# Fitting a nanobody to an XRE-family regulator

The target was the helix-turn-helix domain of an XRE-family DNA-binding transcriptional regulator from Actinomycetes. The site in question lay mostly on helices, in two stretches that are separate in sequence.

Target sequence: MSRVRAAQLPPVAVRRSIRRRANASLRDMGLTLGVSPMTVLRWEHGTSEPRLENAIAYRRLLDALHEATR

The binder was a 124-residue nanobody, which began as: EVQLVESGGGLVRAGGSLRLSCAASLRPSDFPLASLGWFRQDPGKEREFVAAILWNFNVTSYPDSVKGRFTISKDNARNAVYLQMNNLKPEDTAVYYCAVARLSLRRAEDYLYWGQGTQVTVSS

Folding the sequences together gives this model.
């Protein structure tokens, strides 16, 4: 899979839903991804988008949390 | 590099319990994206997913074949994960492996480091 496709993220509402179902805080997400909790909040609201490297890591984290809570 | 050492295997009668341990040489918290998993393998077969935990989130995953009987847990102070296996069946007989991946739970192919394995034998 190309790095661009690996950086494709689910819709913003789905991002929040995945995190909340996993009982994960914005702080947990930020510590794991190396960004502030506020940055994660902006990504969940669609007021900013992660750049390629952060998007790849964020996609992987969302996929893992989704898999674990399915 | 992570070194993984499994222990706690042995012979048990059907219906019994065992607790497996896996000690990691490095703290999984040094891998903020770490998943620790248990897999098992019968001779001549592919490794089968048994349980996994996302270290930083305490988020766990199990296949239906062991759900409700097996529980993965962790000990942050000892950099260890455990597999509590209850109501064991002869079908659970296998070599059990501990492994580490980055943000993957069920796919053996995504696991980077593997322990040597510990034998679990369940007699009828």
């Amino acid at each position: 899979m190309s790095r661009v496709r690996a950086a494709q993220l689910p819709p913003v509402a789905v991002r929040r839903s995945i995190r909340r179902r996993a009982n994960a805080s914005l702080r947990d997400m930020g510590l794991t991804l190396g960004v502030s909790p506020m940055t994660v909040l902006r990504w969940e609201h669609g007021t900013s988008e992660p750049r390629l490297e952060n998007a790849i890591a964020y996609r992987r984290l969302l996929d893992a949390l989704h898999e674990a809570t399915r | 590099e992570v070194q993984l050492v499994e222990s706690g295997g042995g012979l048990v009668r059907a219906g019994g319990s065992l607790r497996l341990s896996c000690a990691a040489s490095l703290r999984p918290s040094d891998f903020p994206l770490a998943s620790l998993g248990w897999f098992r393998q019968d001779p001549g077969k592919e490794r089968e997913f048994v349980a996994a935990i996302l270290w930083n989130f305490n988020v766990t995953s199990y296949p239906d074949s062991v759900k409700g009987r097996f529980t993965i847990s962790k000990d942050n102070a000892r950099n260890a994960v455990y597999l509590q296996m209850n109501n064991l069946k002869p079908e659970d007989t296998a070599v059990y492996y501990c492994a580490v991946a980055r943000l993957s739970l069920r796919r053996a192919e995504d696991y980077l480091y593997w322990g040597q394995g510990t034998q679990v034998t369940v007699s009828s």

Residues are numbered sequentially along each chain, without an antibody numbering scheme. All structures and outcomes here were computed, and none was confirmed by experiment. Each mutant was made from, and compared with, the best design up to that point, called the parent.

## The CDR1 and CDR2 loops

The first mutant had alanine in place of the binder's Pro32, in CDR1. The starting design could not be placed reliably on the target, so the proline had no dependable contacts. Our model suggested that the substitution did not affect recognition. The mutant was equally hard to place, and the parent stayed.

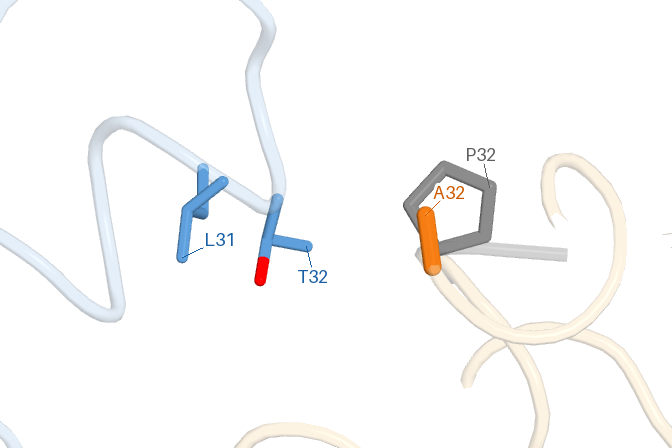
Alanine in place of Pro32 near the target's Leu31 and Thr32, with the old side chain gray, the new one orange and target residues blue. Only one of the repeated predictions is pictured each time, with dashes for its possible hydrogen bonds; a bond that most other predictions lack is treated as absent in the text.

Next came glutamine in place of Leu33 in CDR1 and asparagine in place of Ser61 in CDR2, again with no defined contacts beforehand. Predicted affinity increased sharply, and this mutant became the parent. A definite pose emerged, with the binder's Gln33 against the target's Thr32 and its Asn61 against the target's Ala68. This comparison alone could not divide the credit between them.

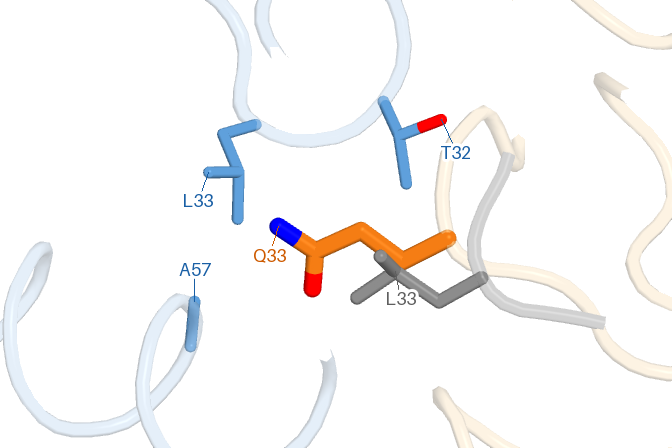
Glutamine in place of the binder's Leu33, with the target's Thr32, Leu33 and Ala57.

## CDR3 at the target's Arg60 and Leu61

In CDR3, the binder's Leu103 rested on the target's Ala57, Arg60 and Leu61. The predicted effect of arginine in its place was a large reduction in binding, and the model no longer settled on a pose. A long, positive side chain was probably a poor match for a largely nonpolar patch bordered by another arginine.

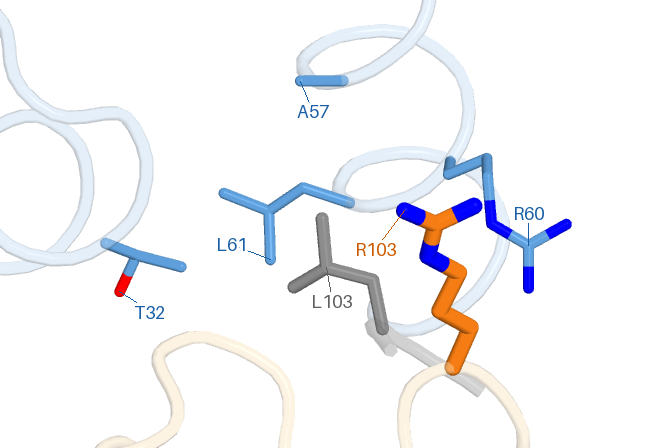
Arginine in place of Leu103, with the target's Thr32, Ala57, Arg60 and Leu61.

Lysine in place of Leu103 put a slimmer side chain at the same patch. Honestly, this mutant looked like a big step backward in the prediction. Its position on the target was also uncertain, suggesting that the trouble went beyond arginine's broad tip.

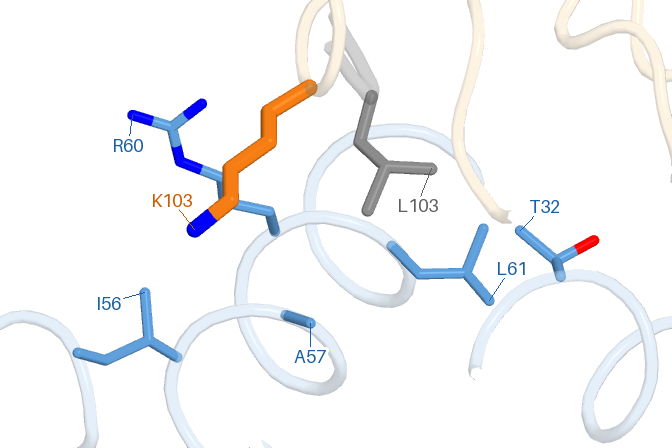
Lysine in place of Leu103, laid onto the parent's pose beside the target's Ala57, Arg60 and Leu61.

Alanine in place of Leu103 was paired with tryptophan in place of the binder's Asn61, which had touched the target's Ala68. The variant was predicted to be a much worse binder than the parent. Trp61 kept that contact and hydrogen-bonded to the backbone of the target's Glu67, but Ala103 reached only Arg60. Lost nonpolar packing was a plausible cause, though the tryptophan could also have contributed.

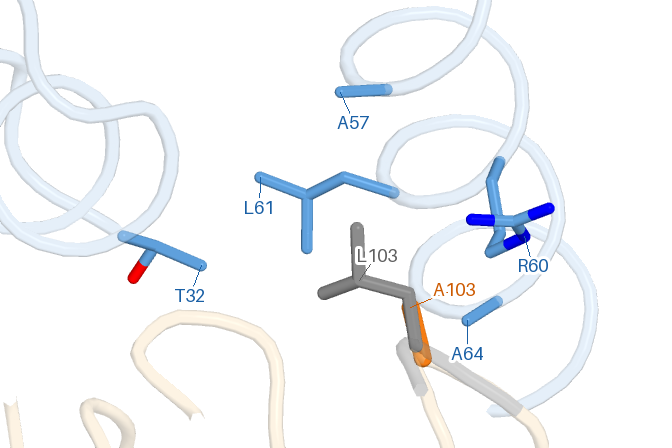
Alanine in place of Leu103, with the target's Ala57, Arg60, Leu61 and Ala64.

Glutamine in place of Leu103 brought an uncharged, polar group to the same three target residues. Computed binding was lower, so the leucine stayed. Gln103 lay against the target's Thr32 and Leu61 instead, and the binder's Val59 lost touch with the target's Leu65. Even without a charge, polarity seemed unwelcome here.

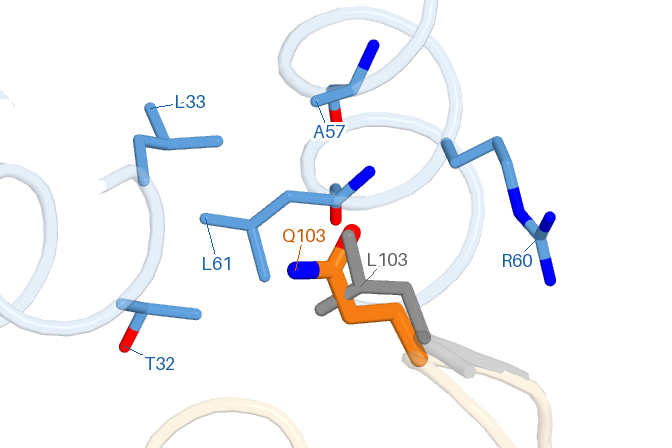
Glutamine in place of Leu103, with the target's Thr32, Ala57, Arg60 and Leu61.

Another mutant had glutamine in place of Arg102 and phenylalanine in place of Arg106, both in CDR3. Arg102 had made a backbone hydrogen bond to the target's Arg60, despite their like charges, while Arg106 had formed a salt bridge with the target's Glu67. Our model suggested that the pair hindered recognition. The hydrogen bond survived and Phe106 still touched Glu67, but the salt bridge was gone. That loss may have outweighed any relief from repulsion, although neither substitution was tried alone.

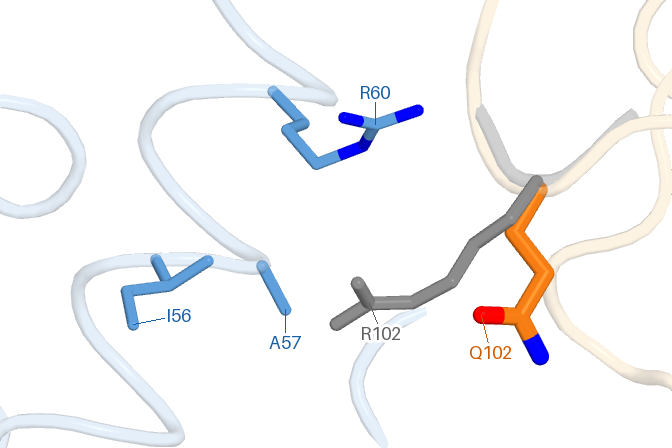
Glutamine in place of Arg102, with the target's Ile56, Ala57 and Arg60.

## Around the target's Thr32 and Glu67

In CDR2, glutamine was put in place of Asn56, which only grazed the target's Leu31 and Thr32. Expected affinity increased greatly, making this the new parent. Gln56 hydrogen-bonded to the target's Asp28 and leaned on both Asp28 and Leu31, while the binder's Pro32 gained a backbone hydrogen bond to the target's Thr32. One extra methylene apparently let the side chain reach a surface that asparagine could only brush.

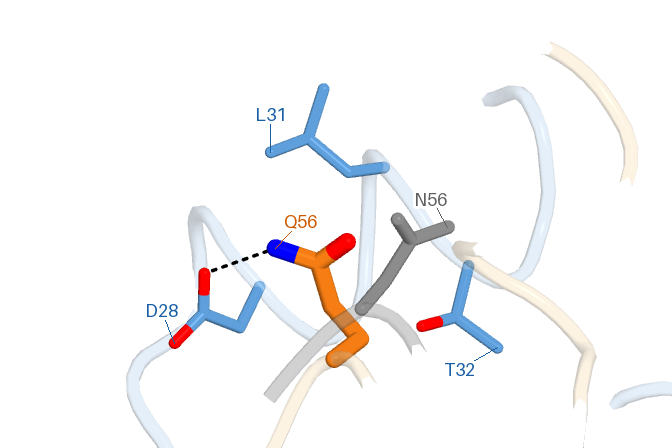
Glutamine in place of Asn56, with the target's Asp28, Leu31 and Thr32.

Across the site, Leu105 in CDR3 lay against the target's Glu67 and Ala68. The modelled effect of arginine in its place was a steep reduction in binding. Arg105 formed a salt bridge with the target's Asp63 but gave up the leucine's contacts. The new charge pair, probably exposed to water, seemed a poor trade for that packing.

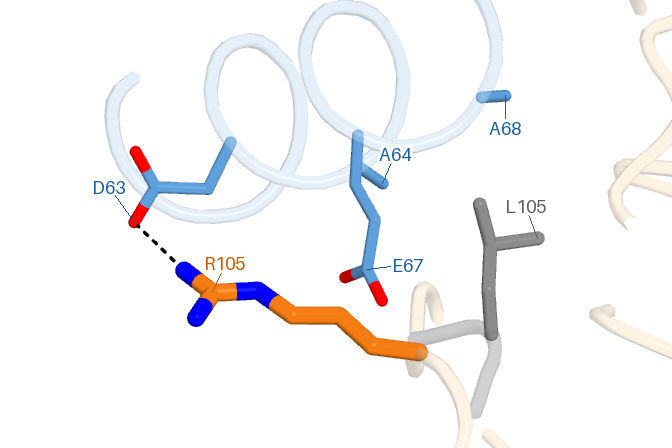
Arginine in place of Leu105, with the target's Asp63, Ala64, Glu67 and Ala68.

Serine in place of Leu105 offered the same two target residues a small, polar side chain. Frankly, the predicted result looked like a major step backward. No reliable pose remained, perhaps because serine could not cover the helix surface as leucine had.

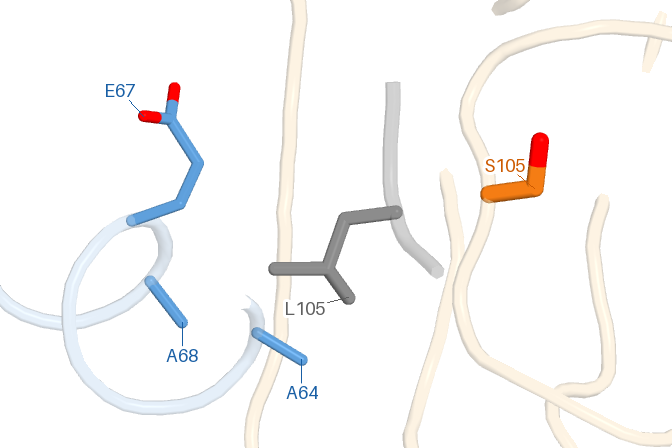
Serine in place of Leu105, with the target's Ala64, Glu67 and Ala68.

Leucine in place of the binder's Gln33 restored the starting residue. In this parent, the glutamine hydrogen-bonded to the backbone of the target's Thr32. The variant was computed to be a far worse binder, and its placement became uncertain. Leucine's side chain cannot make that bond, which likely helped fix CDR1 in position. This isolated Gln33 as important, while leaving the contribution of Asn61 open.

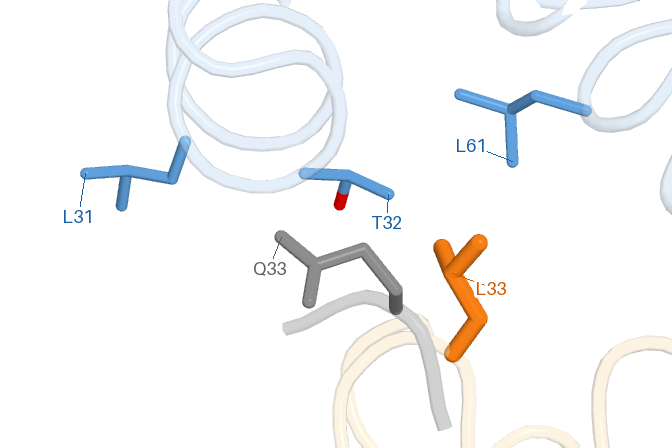
Leucine in place of Gln33, with the target's Leu31, Thr32 and Leu61.

Phenylalanine was then put in place of Leu103, which by now touched the target's Thr32, Arg60 and Leu61. Predicted binding was much lower. The ring met the same residues, but the binder's Asn61 came away from the target's Ala68, and its Leu105 from Glu67. The extra bulk may have pushed the binder out of line, so being hydrophobic was apparently not enough.

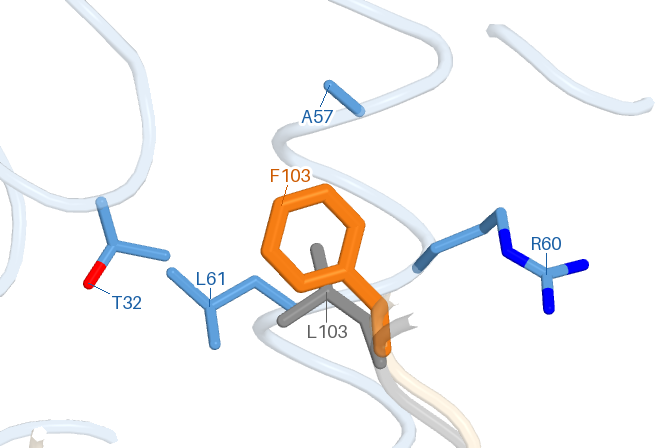
Phenylalanine in place of Leu103, with the target's Thr32, Ala57, Arg60 and Leu61.

Tyrosine in place of Leu105 set a ring where leucine had met the target's Glu67 and Ala68. Our model suggested that this severely hindered recognition, and the parent was retained. Tyr105 kept both contacts and added the target's Ala64, yet the binder lost Gln33's hydrogen bond and Asn61's contact with Ala68. Together with the arginine and serine results, this pointed to a need for a medium-sized aliphatic side chain.

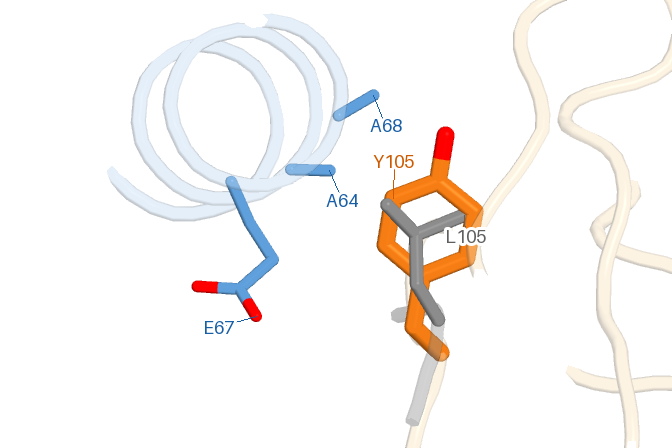
Tyrosine in place of Leu105, with the target's Ala64, Glu67 and Ala68.

## CDR2 across the target's helices

Leucine was put in place of the binder's Phe57, whose ring spanned the target's Ala24, Asp28, Met29, Thr32, Leu61 and Leu65. Predicted affinity increased, and the mutant took over as parent. Leu57 touched only Asp28 and Leu61, and the binder's Gln56 lost its hydrogen bond to Asp28. However, the binder's Gln56, Val59 and Leu103 gained contacts with the target's Thr32, Leu65 and Ala57, respectively. The smaller residue may have let its neighbors settle, though the contacts alone did not clearly explain the gain.

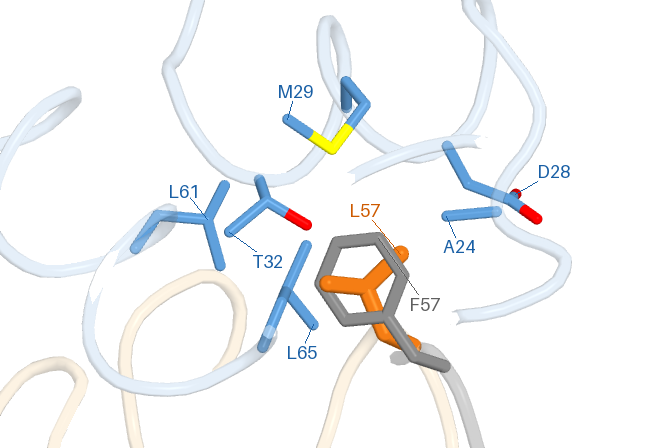
Leucine in place of Phe57, with the target's Ala24, Asp28, Met29, Thr32, Leu61 and Leu65.

The binder's Val59 now sat against the target's Leu65. The computed effect of glutamate in its place was a large reduction in binding, with no trustworthy pose. Pressing a carboxylate against leucine would probably cost it water and offer no polar partner in return.

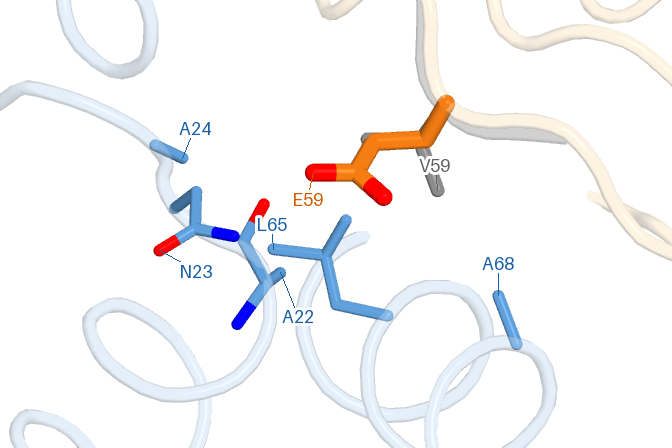
Glutamate in place of Val59, laid onto the parent's pose near the target's Ala22, Ala24, Leu65 and Ala68.

Next door, asparagine was put in place of the binder's Thr60, which just skimmed the target's Ala68. Honestly, this one looked like a wash in the model, and the threonine stayed. Asn60 made equally faint contact, as might be expected at the rim of an interface.

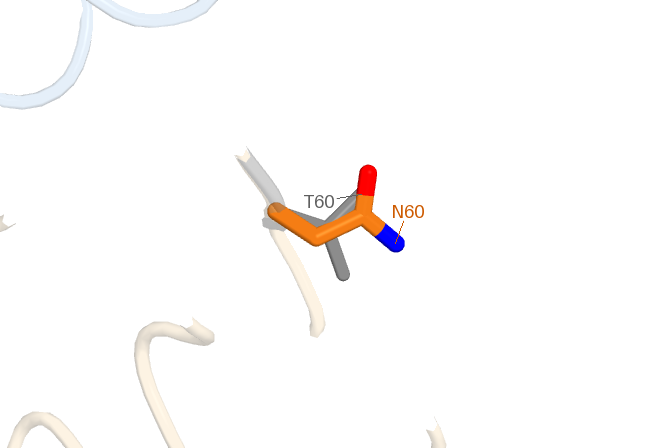
Asparagine in place of Thr60, with no target residue close enough to be drawn.

Proline in place of the binder's Leu57 came with serine in place of Leu103. The former leucine had touched the target's Asp28 and Leu61, and the latter Ala57, Arg60 and Leu61. This variant was predicted to bind far worse than the parent. Pro57 met the target's Ala24, Asp28 and Leu65, Ser103 no longer reached Ala57, and the binder's Gln33 lost its hydrogen bond. Gln56 regained its bond to Asp28, apparently without making up the difference. Either substitution could have been responsible.

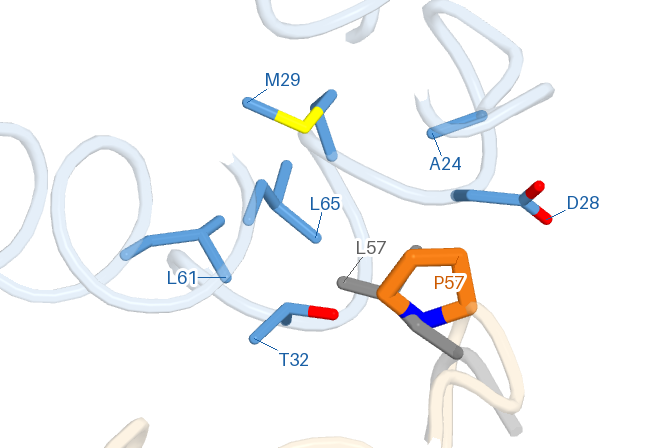
Proline in place of Leu57, with the target's Ala24, Asp28, Leu61 and Leu65.

Serine in place of Leu54 in CDR2 was combined with arginine in place of Ser104 in CDR3. Leu54 had lightly brushed the target's Leu61, Ala64 and Leu65, and Ser104 its Arg60 and Ala64. Modelled binding was far lower, so neither was kept. The binder adopted a different pose, in which Ser54 had no consistent partner and Arg104 only grazed the target's Ala68. The original residues may have supported the fit despite their light contacts, but their roles could not be separated.

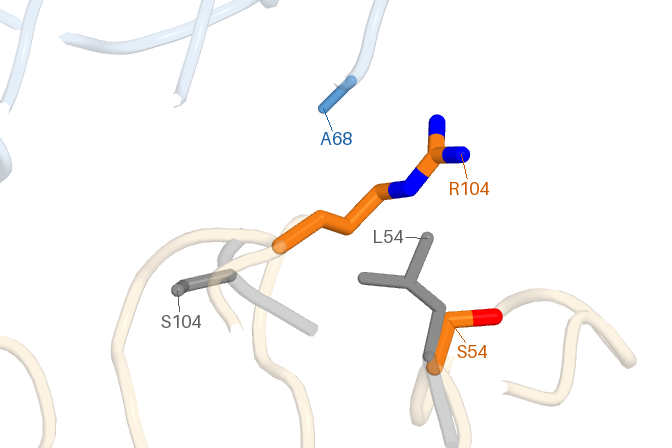
Serine in place of Leu54 and arginine in place of Ser104, with the parent laid onto the new pose near the target's Ala68.

## The whole interface

The best design carried glutamine in place of Leu33, glutamine in place of Asn56, leucine in place of Phe57 and asparagine in place of Ser61. It was predicted to bind far better than the starting nanobody, with a confidently modelled interface.

Final sequence: EVQLVESGGGLVRAGGSLRLSCAASLRPSDFPQASLGWFRQDPGKEREFVAAILWQLNVTNYPDSVKGRFTISKDNARNAVYLQMNNLKPEDTAVYYCAVARLSLRRAEDYLYWGQGTQVTVSS

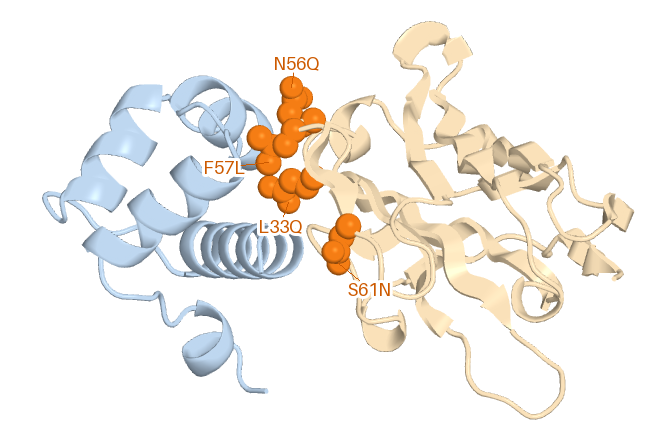
The final complex, with the target pale blue, the binder pale orange and the side chains that differ from the start as orange spheres.

The predictions favored an aliphatic center, with the binder's Leu57 and Leu103 sharing the target's Leu61, its Val59 on Leu65 and its Leu105 on Ala64. Around that center they favored glutamine at binder position 33, bonded to the backbone of the target's Thr32, and glutamine at 56, long enough to lie against Leu31 and Thr32. The binder's Arg102 made a backbone hydrogen bond to the target's Arg60, its Arg106 paired with Glu67 and its Asn61 touched Ala68, although none of these was tested alone. Binder position 60 accepted either threonine or asparagine.

The predictions argued against charge at binder positions 59, 103 and 105, against polar residues at 103 and 105, and against aromatic rings at 57, 103 and 105. In the model, this target preferred modest nonpolar side chains that left their neighbors' contacts intact, flanked by polar ones with the reach to meet it.